# Nanobody side chains at the surface of an actinomycete nucleotidyltransferase

The target, a nucleotidyltransferase family protein from Actinomycetes (possibly a single domain of it): MTTGLLLAAGAGRRMGRPKALVEGWLAHAVATLAGCDDVVVVLGAQAEDARPLLDPFDVTVVVAADWDEGMGASLAAGLAHVAHGGATRCLVTLVDLPDVGSDVVARLLAEPDQPDVLARAAYDGVPGHPVLLGREHWAGVLAISVGDRGARDYLRDHPPTLVECGDLATGVDVDQ

The starting binder, a 112-residue nanobody: EVQLVESGGGLVQAGGSLRLSCVASGITGELEFMAWYRQPPGNERDWVATITGRKIKYADSVKGRFTVSRDNAKNTLYLQMNSLEPEDTATYYCWDILRGIWGQGTLVTVSS

The predicted pose of the binder on its target:
Amino acid sequence: MTTGLLLAAGAGRRMGRPKALVEGWLAHAVATLAGCDDVVVVLGAQAEDARPLLDPFDVTVVVAADWDEGMGASLAAGLAHVAHGGATRCLVTLVDLPDVGSDVVARLLAEPDQPDVLARAAYDGVPGHPVLLGREHWAGVLAISVGDRGARDYLRDHPPTLVECGDLATGVDVDQ
Amino acid sequence: EVQLVESGGGLVQAGGSLRLSCVASGITGELEFMAWYRQPPGNERDWVATITGRKIKYADSVKGRFTVSRDNAKNTLYLQMNSLEPEDTATYYCWDILRGIWGQGTLVTVSS
């Protein structure tokens, strides 16, 4: 059982607005996760404005109260929620990846359905998102996901399998 | 290139029925993530229904009256609208969510 975790809490300071409020981005990101058994969306900045954009979808919304501390706080809020359920894998993605489609997600989901799986998408050898975290990794990721520190230090110390997706997408996030 | 064309709109009396079609061209896969929206005159677009794979979700205002179906062999999404009310008057659009593409719309007018 795999839960898709969408991180969409940030204020989008370089864009001048939360990225969750960019037309089509939230819907697109949720749609890419349809291969997962369920979807959790983490909101933060202007969550009341973003929540109605999720009405078309069957998702669980988590509002990260400390979203302004950074990505680590958002990941921790979302992953802690996922940990209370029965999923064995969590696929983490970001709202600012409009070129990353459901085909990338499908390729990552083809990795072993094992609680120790650790994989991430790569684009012409450059690691990016989504990241697939088996349940055995969640406690370690949670322990370091504070403030603006996401999973990076964990993945440095526990190298994931790189799943090449350069044929499907560029994997580039959008800041403007 | 993918294009979406809606059809089947028109004038209908309250209590009547219409079936809208959204035909996709240039598609190389299935219509996996599609939605119907509507824009009442002078208002913003409102969500009507979403189809995601085999799951369908409806807005409360249309639940029980509208039914979405899909024919992948014809690359066509349908919206069956029954028990139409004047408040259903709008331009109806289909949306391919993953491809980010909207159709041109088809006007439905429900008279009392």

The site centred on a helical face of the target carrying Ala27, Ala31, Thr32 and Ala34, with Gly24 in a loop just before it. Alongside lay a second stretch, running from Asp55 through Pro56 and Phe57 to Asp58. Residues are numbered sequentially along each chain, without an antibody numbering scheme. Every structure here was computed, and any effect on binding is likewise a prediction, not a measurement.

In the starting model, the nanobody covered the helical face with hydrophobic side chains. Phe33 of CDR1 rested on target Ala31 and Ala34. From CDR3, Trp95 lay over Gly24 and Ala27, Ile97 met Ala27 and Phe57, and Leu98 met Ala31 and Thr32.

The second stretch was held in a more polar way. In the binder's CDR2, Thr50 hydrogen-bonded to the backbone of target Pro56, while Lys57 bonded to the backbone of Asp55 and Phe57 and formed a salt bridge with Asp58. Both also leaned on Phe57, and framework Trp47 touched Asp55 and Pro56. Each mutant was made from, and compared with, the best design so far, called the working design.

## T52L

With T52L in CDR2, the nanobody was predicted to bind far better. Thr52 had made no steady contact with the target, whereas leucine reached Ala31, Ala34 and Phe57. Binder Phe33 also picked up target Ser102.

Alanines leave a low, nonpolar patch on a helix, and here an aromatic ring lay next to it. Leucine probably paid off by covering both, which the shorter, partly polar threonine had not done. The mutant became the working design.

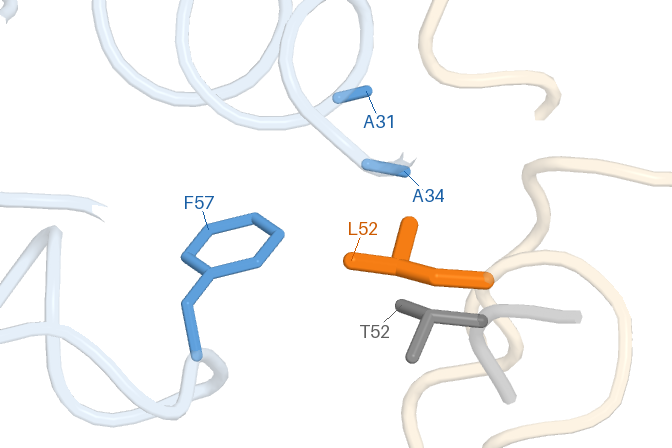
T52L beside target Ala31, Ala34 and Phe57, with the old side chain in gray, the new one in orange and target residues in blue. Each close-up shows one of several predicted models, with close polar atoms joined by dashes; a bond that most other predictions lack is treated as absent in the text.

## T50M

The T50M mutant, also in CDR2, ranked far worse. Threonine had hydrogen-bonded to the backbone of target Pro56 and nestled against Pro56 and Phe57. With methionine the complex could not be placed reliably, so its contacts could not be read. Methionine is longer and lacks the hydroxyl, and either difference might have mattered this close to the target's main chain. Thr50 stayed.

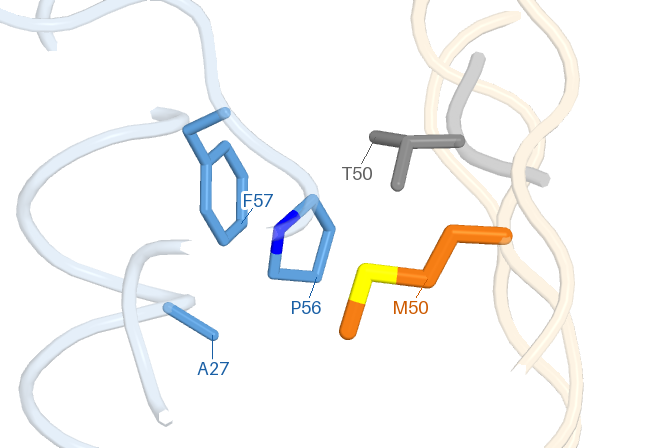
T50M, shown with target Ala27, Pro56 and Phe57.

## L52A

Trimming the new leucine with L52A brought a large predicted loss. Alanine kept no lasting hold on target Ala31, Ala34 or Phe57. Elsewhere, binder Phe33 left Ser102, Thr50 stopped packing against Pro56, and Lys57 lost its salt bridge to Asp58. A methyl group seemed too short to span the gap, and the wider losses suggested that Leu52 had also helped to seat its neighbours.

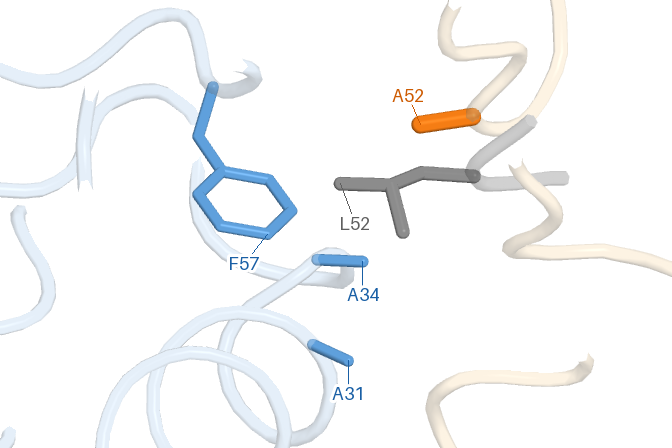
L52A with target Ala31, Ala34 and Phe57.

## L52I

The isomeric change L52I was computed to be unfavorable. Isoleucine still met target Ala31 and Phe57 but missed Ala34. Since the two side chains are alike in size and hydrophobicity, shape was the likely cause: isoleucine branches next to the backbone, whereas leucine forks one carbon farther out. Leucine was retained.

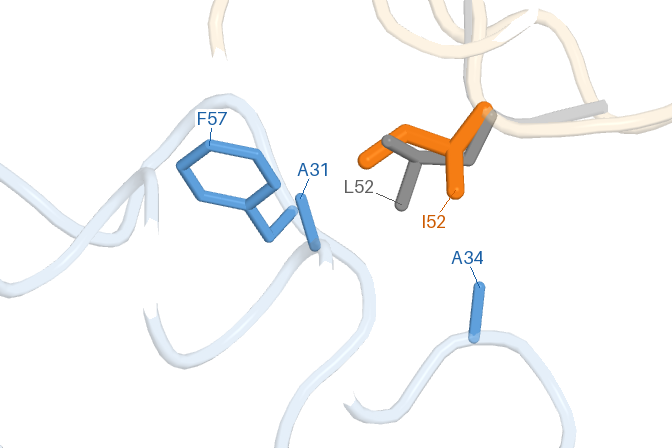
L52I near target Ala31, Ala34 and Phe57.

## L98T

In CDR3, L98T ranked worse than the working design. Leu98 had been lying across target His28, Ala31 and Thr32, and threonine kept only His28. Those residues span about a turn of helix, and the shorter, more polar side chain apparently could not cover it. The change was dropped.

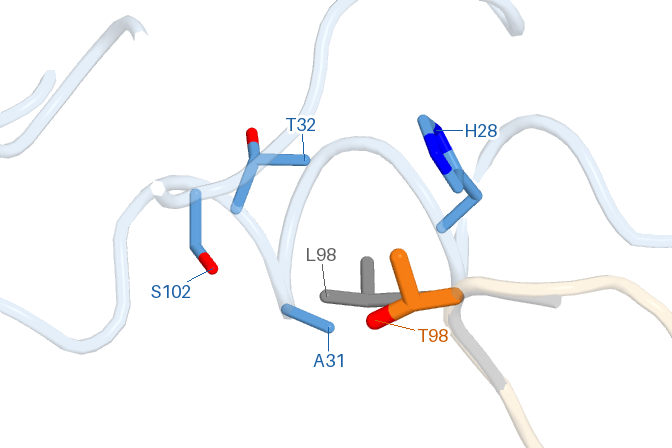
L98T, drawn with target His28, Ala31, Thr32 and Ser102.

## L52F

A large predicted loss followed L52F. The ring preserved leucine's contacts with target Ala31, Ala34 and Phe57 and even added Val30. However, binder Phe33 came away from Ser102, and Thr50 no longer packed against Pro56.

A rigid aromatic group may have fitted only by disturbing the residues around it, although those small shifts hardly accounted for the size of the loss. Touching more of the target had not made a better design, and Leu52 remained.

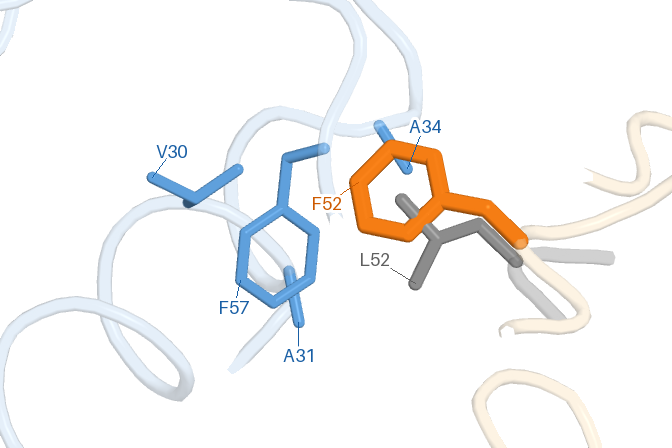
L52F among target Val30, Ala31, Ala34 and Phe57.

## L52S

The L52S mutant was predicted to bind worse. Serine merely grazed target Ala34, giving up Ala31 and Phe57. Binder Phe33 traded Ser102 for Phe57, while Thr50 lost its packing against Pro56 and Lys57 its packing against Phe57.

Like alanine, serine presumably left the nonpolar patch uncovered. The contacts did not make clear why it cost less than alanine had. The working design was unchanged.

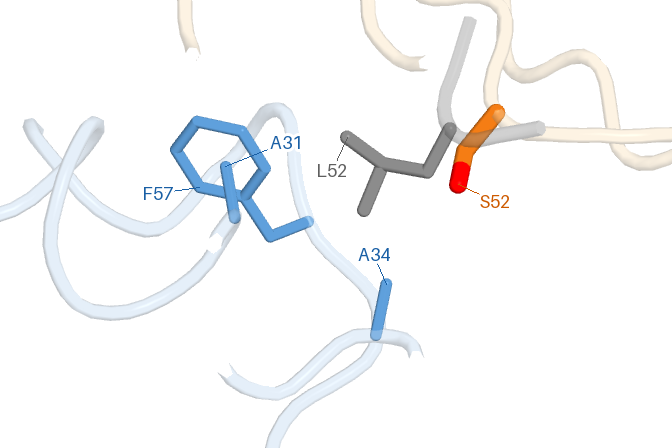
L52S alongside target Ala31, Ala34 and Phe57.

## W95S

Replacing the CDR3 tryptophan, W95S, was computed to be strongly unfavorable. The indole had covered target Gly24 and Ala27, but serine found no consistent partner, and nearby binder Ile97 lost touch with Phe57.

Glycine and alanine offer almost no side chain to grip, so the binder has to supply the bulk. A broad, flat ring suits such a surface, and it may also have supported Ile97. Trp95 was kept.

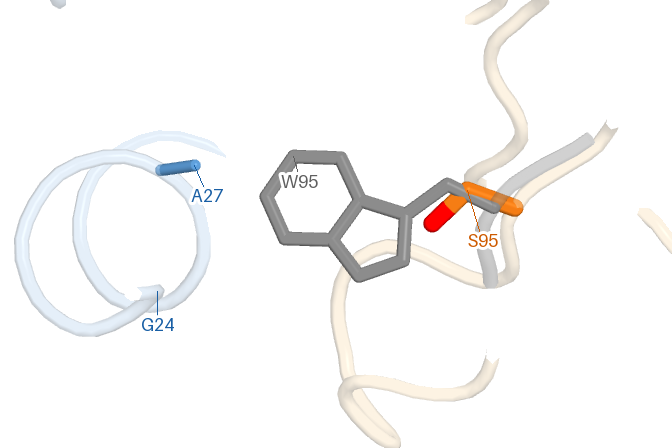
W95S with target Gly24 and Ala27.

## G100M

Farther along CDR3, G100M gave a predicted gain. Glycine had had no stable contact with the target, and methionine reached out to Gly24 and His28. A long, flexible, nonpolar side chain can settle against exposed backbone and the face of a histidine ring, so it probably extended the buried surface next to Trp95. This mutant, carrying Leu52 and Met100, became the working design.

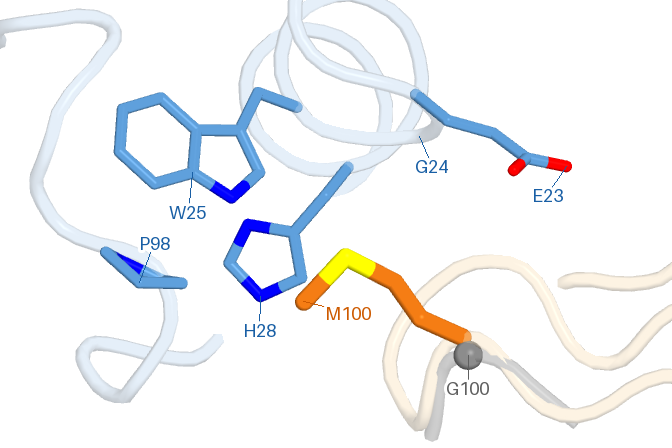
G100M, shown with target Glu23, Gly24, Trp25, His28 and Pro98.

## L98D

With L98D the design ranked worse. Leucine's packing against target His28, Ala31 and Thr32 gave way to a more polar arrangement. Asp98 hydrogen-bonded through its backbone to His28, lay against Gly101 and Ser102, and bonded to both the backbone and side chain of Ser102. Meanwhile, packing was lost between binder Phe33 and target Ala31, Thr50 and Pro56, and Lys57 and Phe57.

The new bonds probably could not repay the cost of uncovering the helix and partly removing a carboxylate from water. Leu98 stayed.

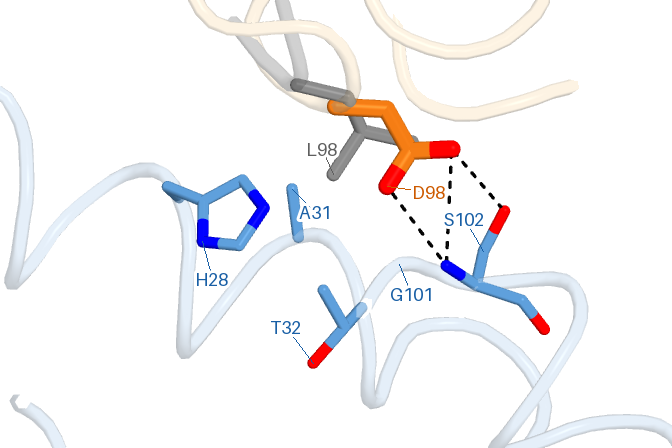
L98D amid target His28, Ala31, Thr32, Gly101 and Ser102.

## K57Y

The CDR2 change K57Y was predicted to bind far worse. Binder Lys57 had hydrogen-bonded to the backbone of target Asp55 and Phe57, rested against Phe57 and paired with Asp58. The tyrosine mutant yielded no trustworthy model of the complex, so any explanation had to come from the old contacts. Lysine's flexible chain and positive tip suit an acidic stretch with exposed carbonyls, and a stiff, neutral ring was unlikely to do the same job. Lysine was retained.

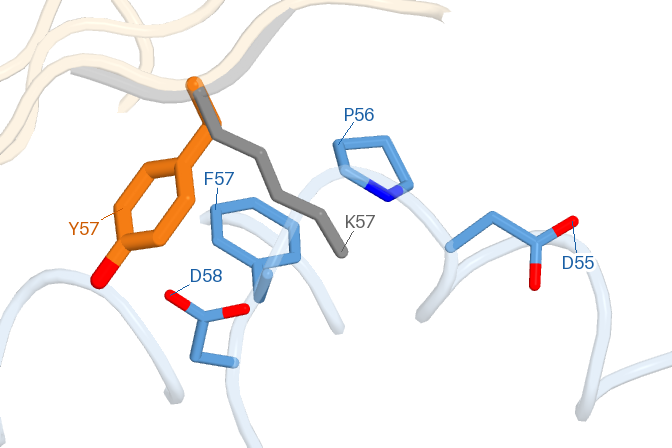
K57Y laid onto the earlier design's pose, with target Asp55, Pro56, Phe57 and Asp58.

## L98Y

L98Y produced a large predicted loss. Tyrosine kept target His28 and Thr32, reached Gly101 and Ser102, and hydrogen-bonded to the backbone of Ser102, while its own backbone bonded to His28. Of leucine's partners, only Ala31 was missing.

Threonine and aspartate had also lost Ala31, which hinted that this contact mattered. They had cost less, however, and the contacts left the heavier penalty for tyrosine unexplained. The change was not carried forward.

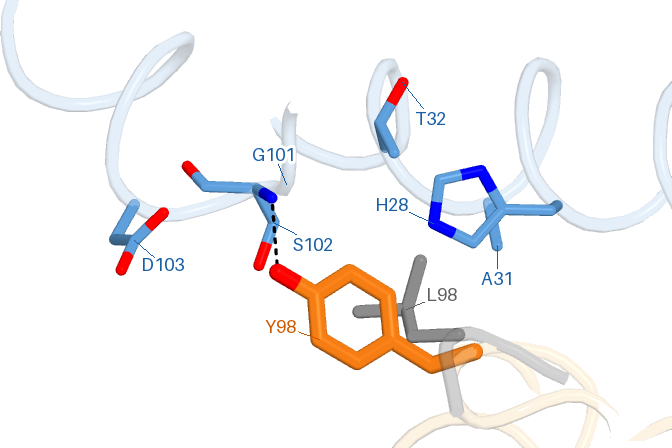
L98Y with target His28, Ala31, Thr32, Gly101, Ser102 and Asp103.

## L98P

The L98P mutant ranked far worse. Proline only brushed target His28 and left Ala31 and Thr32, and binder Trp95 slipped off Ala27. Besides lacking leucine's reach, proline restricts the backbone and has no amide hydrogen. It may therefore have bent CDR3, which would explain an effect three residues away. The working design kept Leu98.

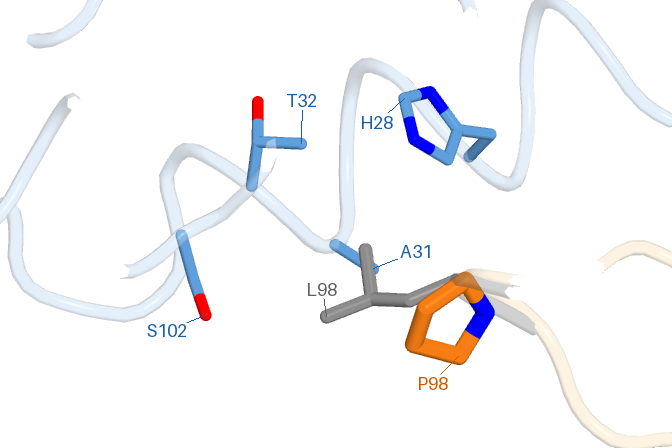
L98P near target His28, Ala31, Thr32 and Ser102.

## T50R

Back in CDR2, T50R was computed to be highly unfavorable. Arginine preserved the hydrogen bond to the backbone of target Pro56 and the packing against Pro56 and Phe57, and it added a salt bridge to Asp58. But binder Phe33 lost both Ala31 and Ala34, and Lys57 lost its bond to the backbone of Phe57.

Taken with the methionine mutant, this suggested that position 50 had little room for a long side chain, even one able to hydrogen-bond. Threonine remained.

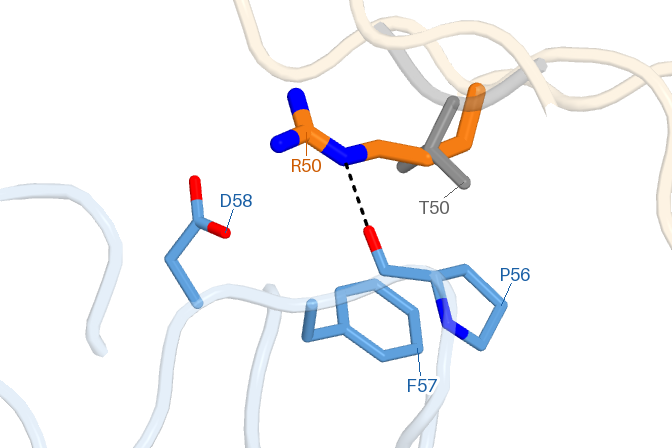
T50R against target Pro56, Phe57 and Asp58.

## G53L

With G53L in CDR2, the nanobody was predicted to bind better. The glycine had not engaged the target in any steady way, and leucine settled onto Ala34. Neighbouring Leu52 regained the Ala34 contact seen in earlier models, while binder Phe33 gave it up. The adjacent leucines probably enclosed this end of the helix more fully. The change joined Leu52 and Met100 in the working design.

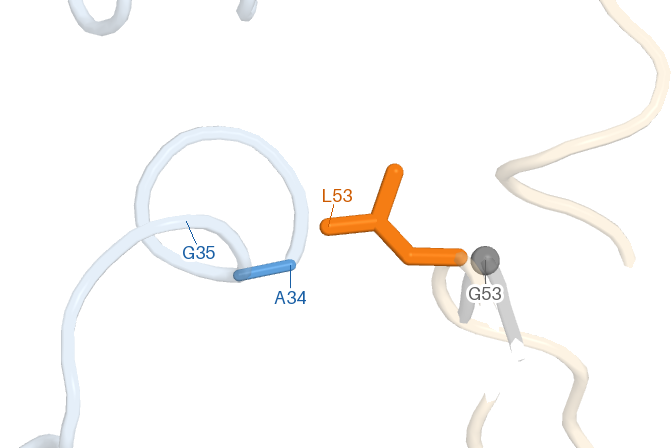
G53L beside target Ala34 and Gly35.

## E32N

The CDR1 change E32N left the ranking about the same. Neither glutamate nor asparagine made a lasting contact with the target, so removing the charge presumably had little to act on, even next door to Phe33. Glu32 was kept.

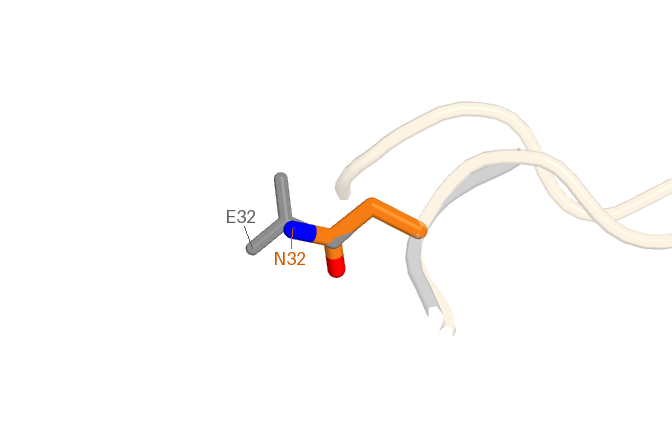
E32N, with no target residue close enough to be drawn.

## The final design and what the target favors

The best design combined T52L, G53L and G100M: EVQLVESGGGLVQAGGSLRLSCVASGITGELEFMAWYRQPPGNERDWVATILLRKIKYADSVKGRFTVSRDNAKNTLYLQMNSLEPEDTATYYCWDILRMIWGQGTLVTVSS

It ranked far better than the start, and its interface was predicted with confidence. In this model, binder Met100 touched target Trp25 and Pro98 as well as Gly24 and His28, and Leu98 made a backbone hydrogen bond to His28. Binder Lys57 kept its bonds to the target's backbone, though the salt bridge to Asp58 was absent.

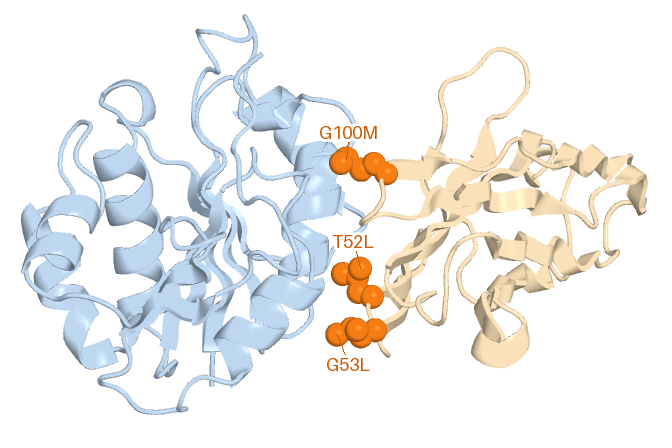
The whole final complex, with the target in pale blue, the binder in pale orange and the side chains that differ from the start as orange spheres.

The predictions favored well-fitted hydrophobic cover for the target's alanine-rich helix. On the binder, that meant leucine at 52 to bridge Ala31, Ala34 and Phe57, leucine at 98 across His28, Ala31 and Thr32, and the broad ring of Trp95 over Gly24 and Ala27. Phe33, Trp47 and Ile97 also lay in the interface but were never varied. Each predicted gain came from placing a nonpolar side chain where there had been no steady contact, at 52, 53 and 100. Along the target's Asp55 to Asp58 stretch, the predictions favored a compact threonine at binder position 50 and a flexible, positive lysine at 57, both bonding to exposed backbone.

The changes computed to be unfavorable were shrinking the side chain at 52, 95 or 98, lengthening it at 50, putting aromatic rings at 52, 57 or 98, and using isoleucine at 52 or proline at 98. Extra hydrogen bonds or a new salt bridge brought no predicted benefit when they came at the expense of packing against the helix.